# Reading the interface between a minibinder and an N-acetyltransferase

A tryptophan stands out on a helix near the N terminus of our target, an N-acetyltransferase from the Rhizobium/Agrobacterium group. That helix and the neighbouring strands form the site for a 91-residue minibinder. All structures and binding effects here are computed estimates that await experimental confirmation.

Target sequence: MAKDGHETDLLSRWVADKIWPGKGRDFGNCRGMAVIDGETLIGGLIWHNFDEDAGVVELSAASISKRWLTRETLDVMFGVPFREWGCQAVVFRVSPDDRPMHRMLTAYGGELFVLPRLRGRDIDEHVFIVTDDAWTSNKFNVKAGMPAGKV

Starting binder: MQEVINILLEAAKKYLSEEQLAALKEKLTAGDKSNSEVYAVFAKTLHEAPLSVEDKQKIYAAAFKGFLKAAGKEEYLKPQSDKNDIYAVVN

This is the structural model for those sequences.
């Protein structure tokens, strides 16, 4: 038991330290994906707060390089919760500064909610929700290049 | 516990002086620590060290790979595509 999950625990700490520098946080019980470019950890994803009854999981992420958002990364990001875990929705907490993530989630049909002061007195939280319907219909999952369908 | 500490020390070995590495080892082995406390000390030490951001991220990558190898999860160390070295692990 204690010999498994060390890489996930380390990744959890790395992602949490990027989000809350120096606070010593982690995400507790979670699963994760590390994105390593050569010898350098450039990004990490943490799936946590899984609610099996609702079919919902939360994703938290951090990166030091825009190169981490590849087709392979995106396929794992959504494919694991939707195809393997049977989730119907994924909740993303996104830094207001992370314009590439905002563009990507918008392109996937994600709906943005801006929640005031949830990150601090002067810092809003940006929350995206991506449903399985939105994921299934977007252009990255529609075969033969057909445009993402409307709901 | 000692296997976890050894993996962390090996990951940092190329980037710390012998004095810094000995100090890190002392911090990681002092007292009776849970794995979570060991990781917290490691992260704090790297945060405070006079290391470049790139070197810190190389240390984390090496530690991550070391834990995968120790757990017999080496299959996750392969690149996801022929065009880059980006790796992904889903537990």
């Amino acid at each position: 038991m204690a010999k498994d999950g060390h890489e996930t625990d380390l990744l959890s700490r790395w992602v949490a330290d990027k989000i809350w520098p120096g606070k010593g946080r982690d995400f507790g019980n979670c699963r994760g994906m590390a994105v390593i470019d050569g010898e350098t950890l450039i990004g990490g994803l943490i799936w946590h707060n899984f609610d099996e009854d609702a079919g919902v999981v939360e994703l938290s992420a951090a990166s030091i390089s825009k190169r981490w958002l590849t087709r392979e990364t995106l396929d794992v990001m959504f494919g694991v919760p939707f195809r393997e875990w049977g989730c119907q929705a994924v909740v993303f907490r996104v830094s207001p500064d992370d314009r590439p993530m905002h563009r990507m989630l918008t392109a996937y049909g994600g709906e943005l909610f801006v929640l005031p002061r949830l990150r601090g007195r002067d810092i809003d939280e940006h929350v995206f929700i991506v449903t399985d319907d939105a994921w299934t219909s977007n252009k990255f999952n529609v075969k033969a290049g057909m445009p993402a369908g409307k709901v | 516990m000692q296997e976890v500490i050894n993996i962390l020390l090996e990951a940092a070995k190329k980037y710390l002086s012998e004095e810094q590495l000995a100090a890190l080892k002392e911090k990681l082995t002092a007292g009776d620590k849970s794995n979570s406390e060991v990781y917290a000390v490691f992260a704090k030490t790297l945060h405070e060290a006079p290391l470049s951001v790139e070197d810190k991220q190389k240390i984390y990558a090496a530690a991550f790979k070391g834990f995968l190898k120790a757990a017999g999860k080496e299959e996750y160390l392969k690149p996801q595509s022929d065009k880059n070295d980006i790796y992904a692990v889903v537990n």

Each candidate is compared with the parent sequence, meaning the best design up to that point. A change is carried forward only if it improves on that parent.

## The target's N-terminal helix and the binder's tail

Predicted effect on affinity, Phe42Met: essentially none. In the binder's third helix, Phe42 rests against target Leu10, whereas methionine finds no lasting partner. This particular contact appears dispensable, and the parent sequence stands.

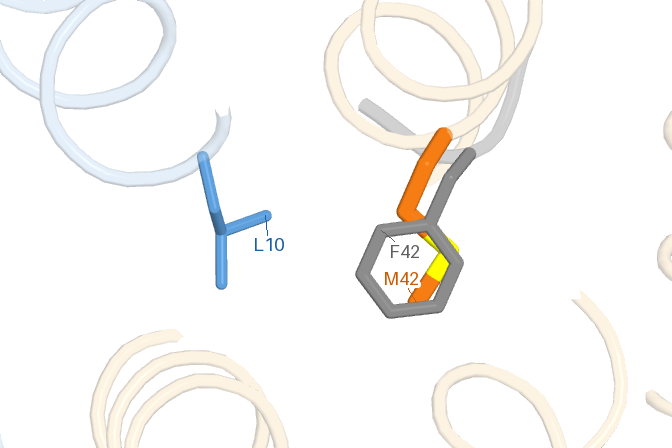
Phe42Met beside target Leu10, with the old side chain in gray, the new one in orange and target residues in blue. Only one of the repeated predictions is pictured each time, with dashes for its possible hydrogen bonds; the text counts only contacts that most of the models share.

The binder is altered by Tyr87Phe, and its modelled grip stays about as it was. This residue in the binder's C-terminal strand only grazes target Ala34 and Val35. Phenylalanine also brushes Met33 and Ile36, and the missing hydroxyl seems to matter little.

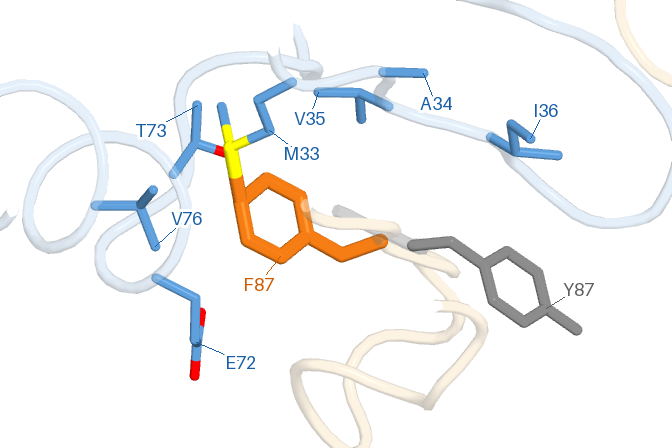
Tyr87Phe near target Met33, Ala34, Val35 and Ile36.

Should the binder carry Phe67Asp, its affinity is expected to fall sharply. From the binder's fourth helix, Phe67 lies against target His6, Glu7 and Leu10. With aspartate, no reliable bound arrangement emerges, plausibly because a broad nonpolar surface gives way to a negative charge near Glu7.

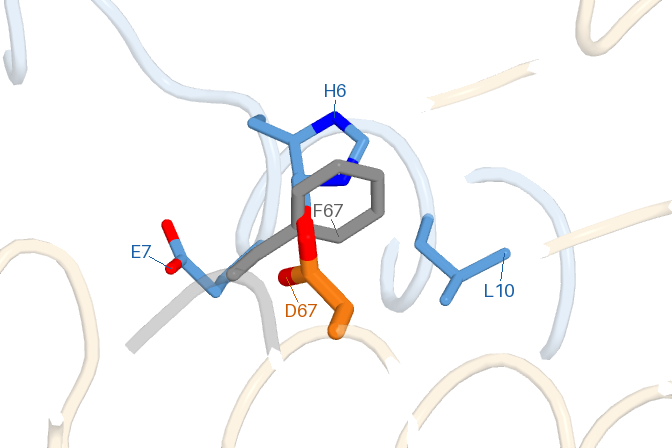
Phe67Asp with target His6, Glu7 and Leu10.

Predicted effect on affinity, Phe67Asn: detrimental. Asparagine only skims target Glu7 and Leu10. Elsewhere, binder Tyr39 picks up target Leu10 and binder His47 bonds to target Asp17, but binder Val4 leaves target His6, and hydrogen bonds to target His6 and Arg13 are lost. Since a neutral replacement also suffers, the ring's packing probably matters in itself.

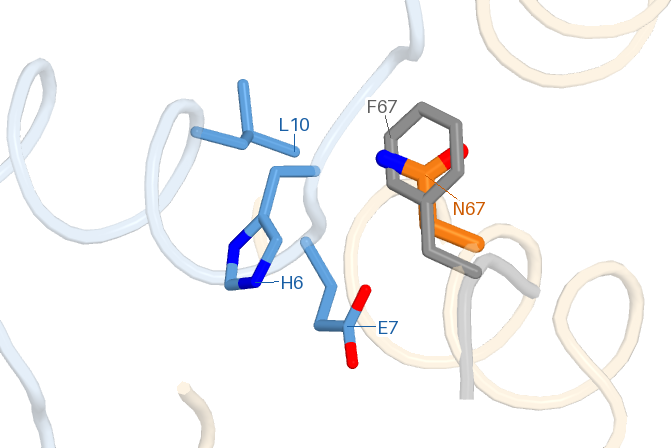
Phe67Asn with target His6, Glu7 and Leu10.

The next candidate carries Ser81Leu, which leaves the computed grip much the same. Neither residue engages the target steadily from this binder loop. Binder Tyr39 and Phe42 shed some packing against the target helix, at no evident net cost.

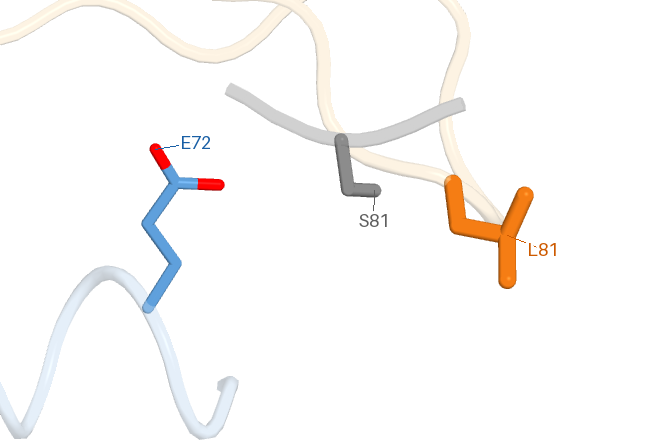
Ser81Leu near target Glu72.

Should the binder carry Gln80Thr, its predicted affinity rises. Both versions of this loop residue lean on target Glu72, so the contacts do not explain the gain. Thr80 joins the parent sequence.

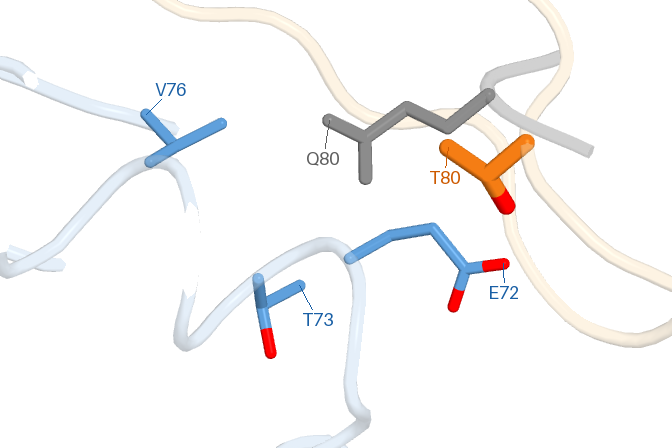
Gln80Thr with target Glu72, Thr73 and Val76.

## Along the binder's fourth helix

Expected effect on affinity, Gln57Ile: strongly detrimental. Binder Gln57 hydrogen-bonds to target Trp14, nestles among Trp14, Thr40 and Ile64, and pairs its backbone with that of target Leu41. The isoleucine candidate cannot be placed with confidence. Its branched, nonpolar side chain offers the tryptophan no hydrogen bond and may also fit the space poorly.

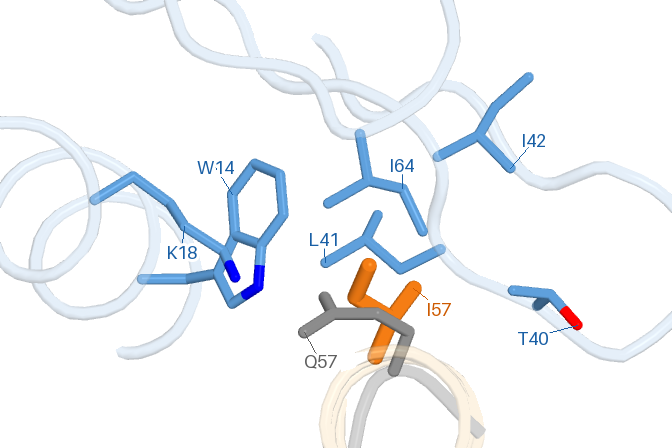
Gln57Ile laid onto the parent's pose, with target Trp14, Thr40, Leu41 and Ile64.

The binder is altered by Phe64His, and its predicted grip is greatly loosened. Phe64 spans the target's helix and strand, touching Glu7, Ala34 and Ile36. Histidine contacts only the helix, at Glu7, Leu10 and Leu11, and hydrogen-bonds to the Glu7 backbone. New contacts from binder Asn35 and Tyr87 do not compensate, which suggests that this position needs a nonpolar bridge.

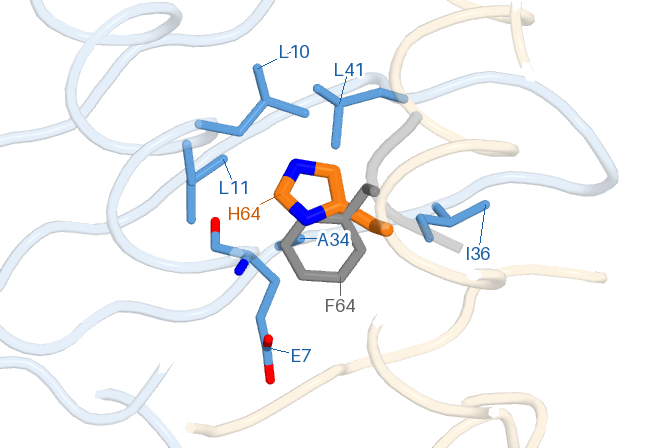
Phe64His among target Glu7, Leu10, Leu11, Ala34 and Ile36.

With Tyr60Ser, affinity is expected to fall steeply. The binder's tyrosine covers target Leu10, Trp14 and Leu41, which serine scarcely reaches, and binder Ala61 also loses touch with target Ile36. The short side chain probably leaves a hydrophobic patch poorly buried.

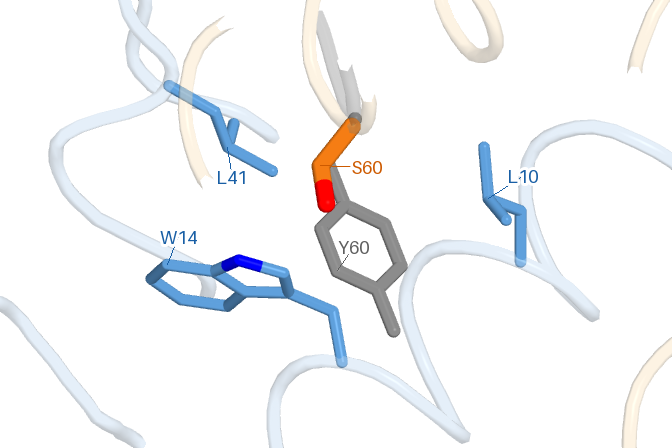
Tyr60Ser facing target Leu10, Trp14 and Leu41.

Computed effect on affinity, Phe67Trp: strongly detrimental. Phenylalanine fits against target His6, Glu7 and Leu10, but tryptophan yields no trustworthy complex. Taken with the aspartate and asparagine candidates, this suggests that the site needs both nonpolar character and a particular size.

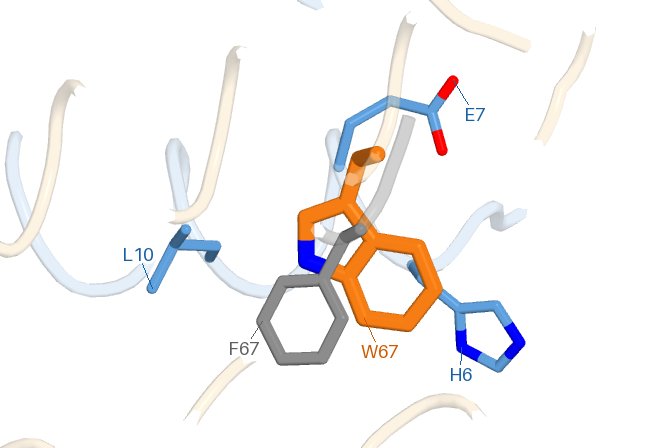
Phe67Trp with target His6, Glu7 and Leu10.

The binder is altered by Ala61Ile, and its modelled hold becomes far weaker. The methyl group of Ala61 sits against target Ile36, Thr40 and Leu41. With isoleucine the binding mode is uncertain, most likely because there is too little room for it.

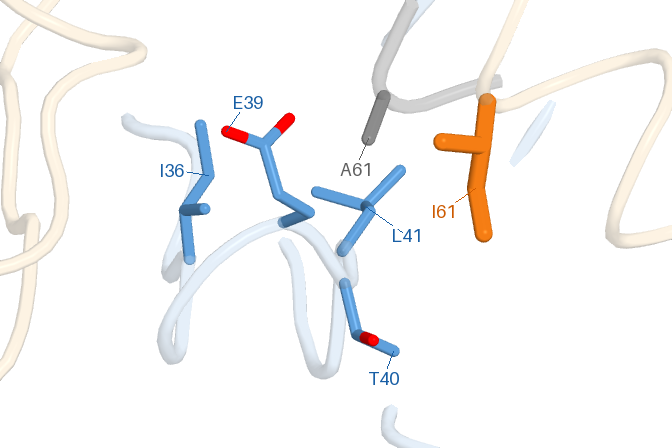
Ala61Ile facing target Ile36, Glu39, Thr40 and Leu41.

Should the binder carry Val53Glu, its affinity is predicted to rise. Valine has no stable partner on the target, while glutamate forms a salt bridge with target Lys18. That charge pairing is the likely benefit, although binder Asp82 and Val90 also gain contacts, with target Thr70 and Val80 respectively. The parent sequence now carries Val53Glu/Gln80Thr.

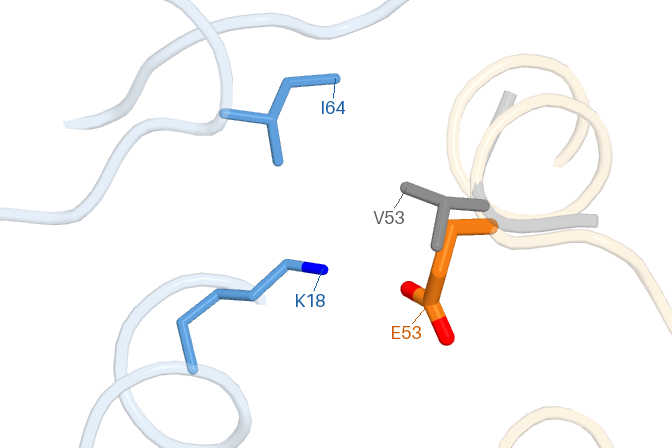
Val53Glu with target Lys18 and Ile64.

## Around the target's strands and N terminus

Effect on affinity, Asn91Gln: none expected. The binder's terminal asparagine lightly touches target Arg31 and Trp85. Glutamine settles more closely on Arg31, but binder Val90 parts from target Val80, so the effects may cancel.

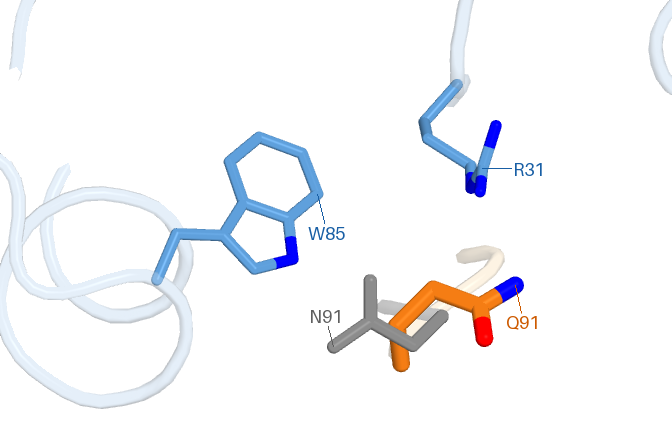
Asn91Gln with target Arg31 and Trp85.

The binder is altered by Ala71Leu, which loosens its predicted grip. Alanine, in the fourth helix, makes no sustained contact, whereas leucine reaches target His6. The contacts leave the decline unexplained, a reminder that touching more of the target need not help.

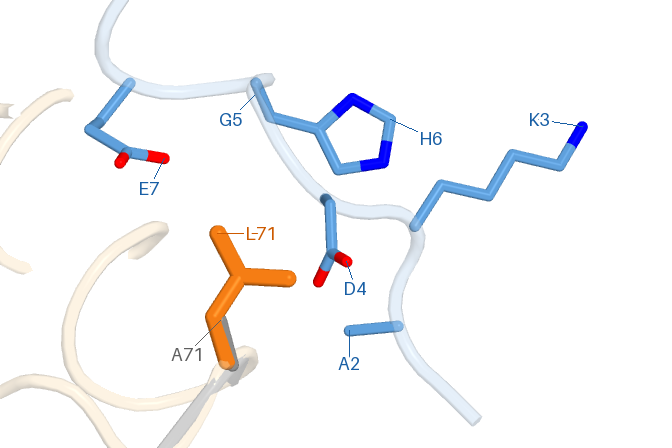
Ala71Leu beside target residues Ala2 through Glu7.

Should the binder carry Asn91Trp, its computed affinity falls. The large ring only brushes target Asp4 and Arg31. Meanwhile binder Asp82, Asn84 and Val90 lose their respective contacts with target Thr70, Arg67 and Val80. Glutamine is tolerated here, so the greater bulk may be what unsettles the tail.

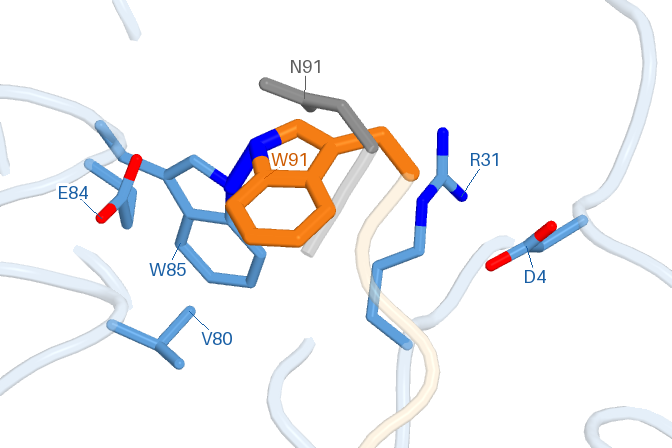
Asn91Trp near target Asp4, Arg31, Val80 and Trp85.

Predicted effect on affinity, Ala61Val: detrimental. Valine keeps alanine's partners and adds target Glu39, but its neighbours pay. Binder Gln57 loses its backbone bond to target Leu41, and binder Lys65 separates from target Ile36 and Gly38. Extra bulk seems to wedge the fourth helix away, consistent with the heavier penalty for isoleucine.

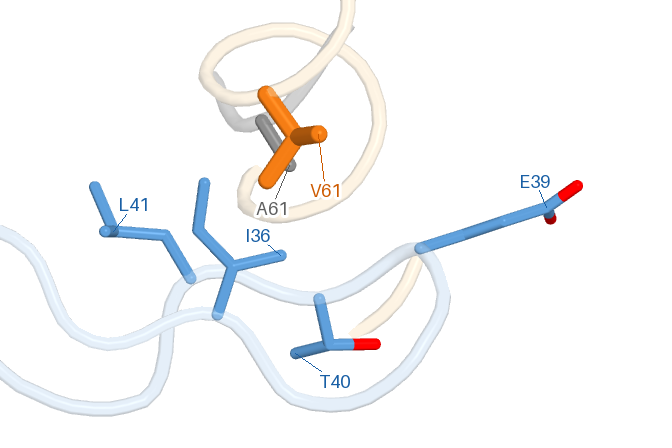
Ala61Val facing target Ile36, Glu39, Thr40 and Leu41.

The binder is altered by Asp85Ile, and its predicted grip tightens greatly. At the start of the binder's strand, aspartate makes a backbone hydrogen bond with target Ile36. Isoleucine instead tucks against target Asp37, Arg67 and Thr70, probably burying more surface while removing a negative charge near Asp37.

The surroundings adjust too. Binder Asp82 trades target Thr70 for a salt bridge with Arg67, binder Asn84 replaces Lys65 in bonding to the backbone of target Gly38, and binder Lys58 meets target Thr40. Binder Ser36 gives up a hydrogen bond to target Asp26. Ile85 enters the parent sequence.

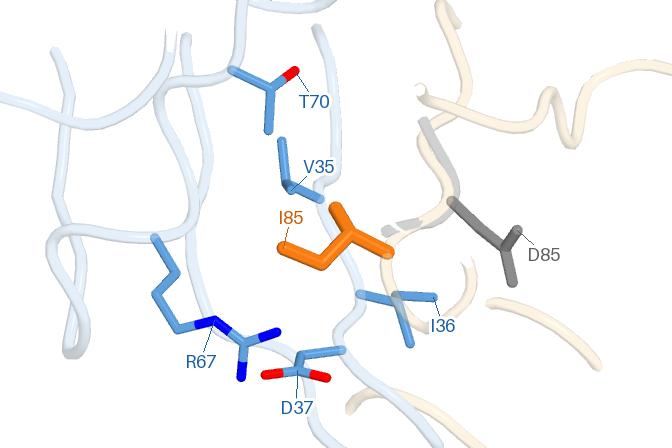
Asp85Ile with target Ile36, Asp37, Arg67 and Thr70, the old binder laid onto the new pose.

Should the binder carry Asn35Thr, its affinity is expected to hold steady. In the third helix, asparagine grazes target His6, and threonine grazes both His6 and Asp9. Binder Tyr39 gains contact with target Leu10 to no clear benefit, so Asn35 stays.

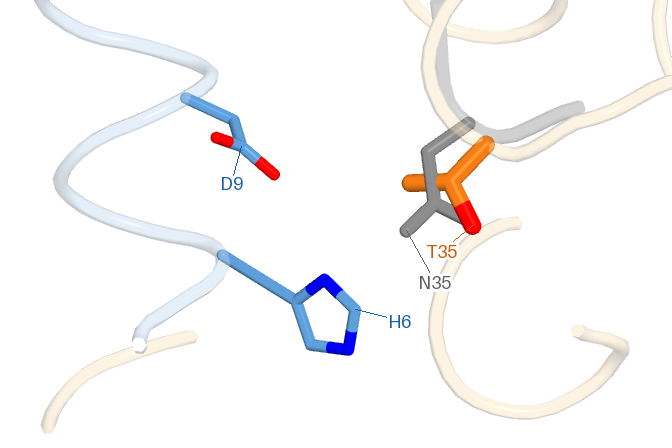
Asn35Thr near target His6 and Asp9.

## The whole interface

The best design carries Val53Glu/Gln80Thr/Asp85Ile. It is predicted to bind far better than the starting binder, and its interface is modelled with confidence.

Final binder: MQEVINILLEAAKKYLSEEQLAALKEKLTAGDKSNSEVYAVFAKTLHEAPLSEEDKQKIYAAAFKGFLKAAGKEEYLKPTSDKNIIYAVVN

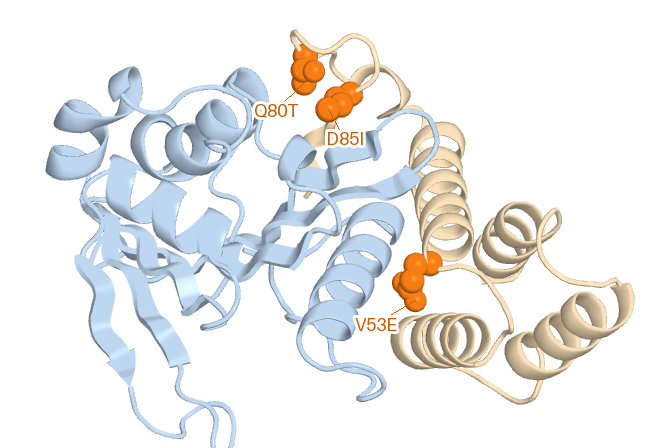
The final complex, with the target in pale blue, the binder in pale orange and the side chains changed by Val53Glu/Gln80Thr/Asp85Ile as orange spheres.

The predictions favor a closely fitted fourth helix at the core of the interface. On the binder, that means a hydrogen-bonding glutamine at 57 for target Trp14, a broad aromatic side chain at 60, a small alanine at 61, and phenylalanines at 64 and 67. Around this core they favor glutamate at 53 opposite target Lys18, threonine at 80 and, above all, nonpolar isoleucine at 85. The binder strand that follows pairs its backbone with target Ile36, Ala34 and Gly32.

Binder positions 35, 42, 81 and 87 tolerate the changes tried, as does 91 with glutamine. The predictions argue against isoleucine at 57, small or polar replacements for the rings at 60, 64 and 67, extra bulk at 61 or 71, and tryptophan at 67 or 91.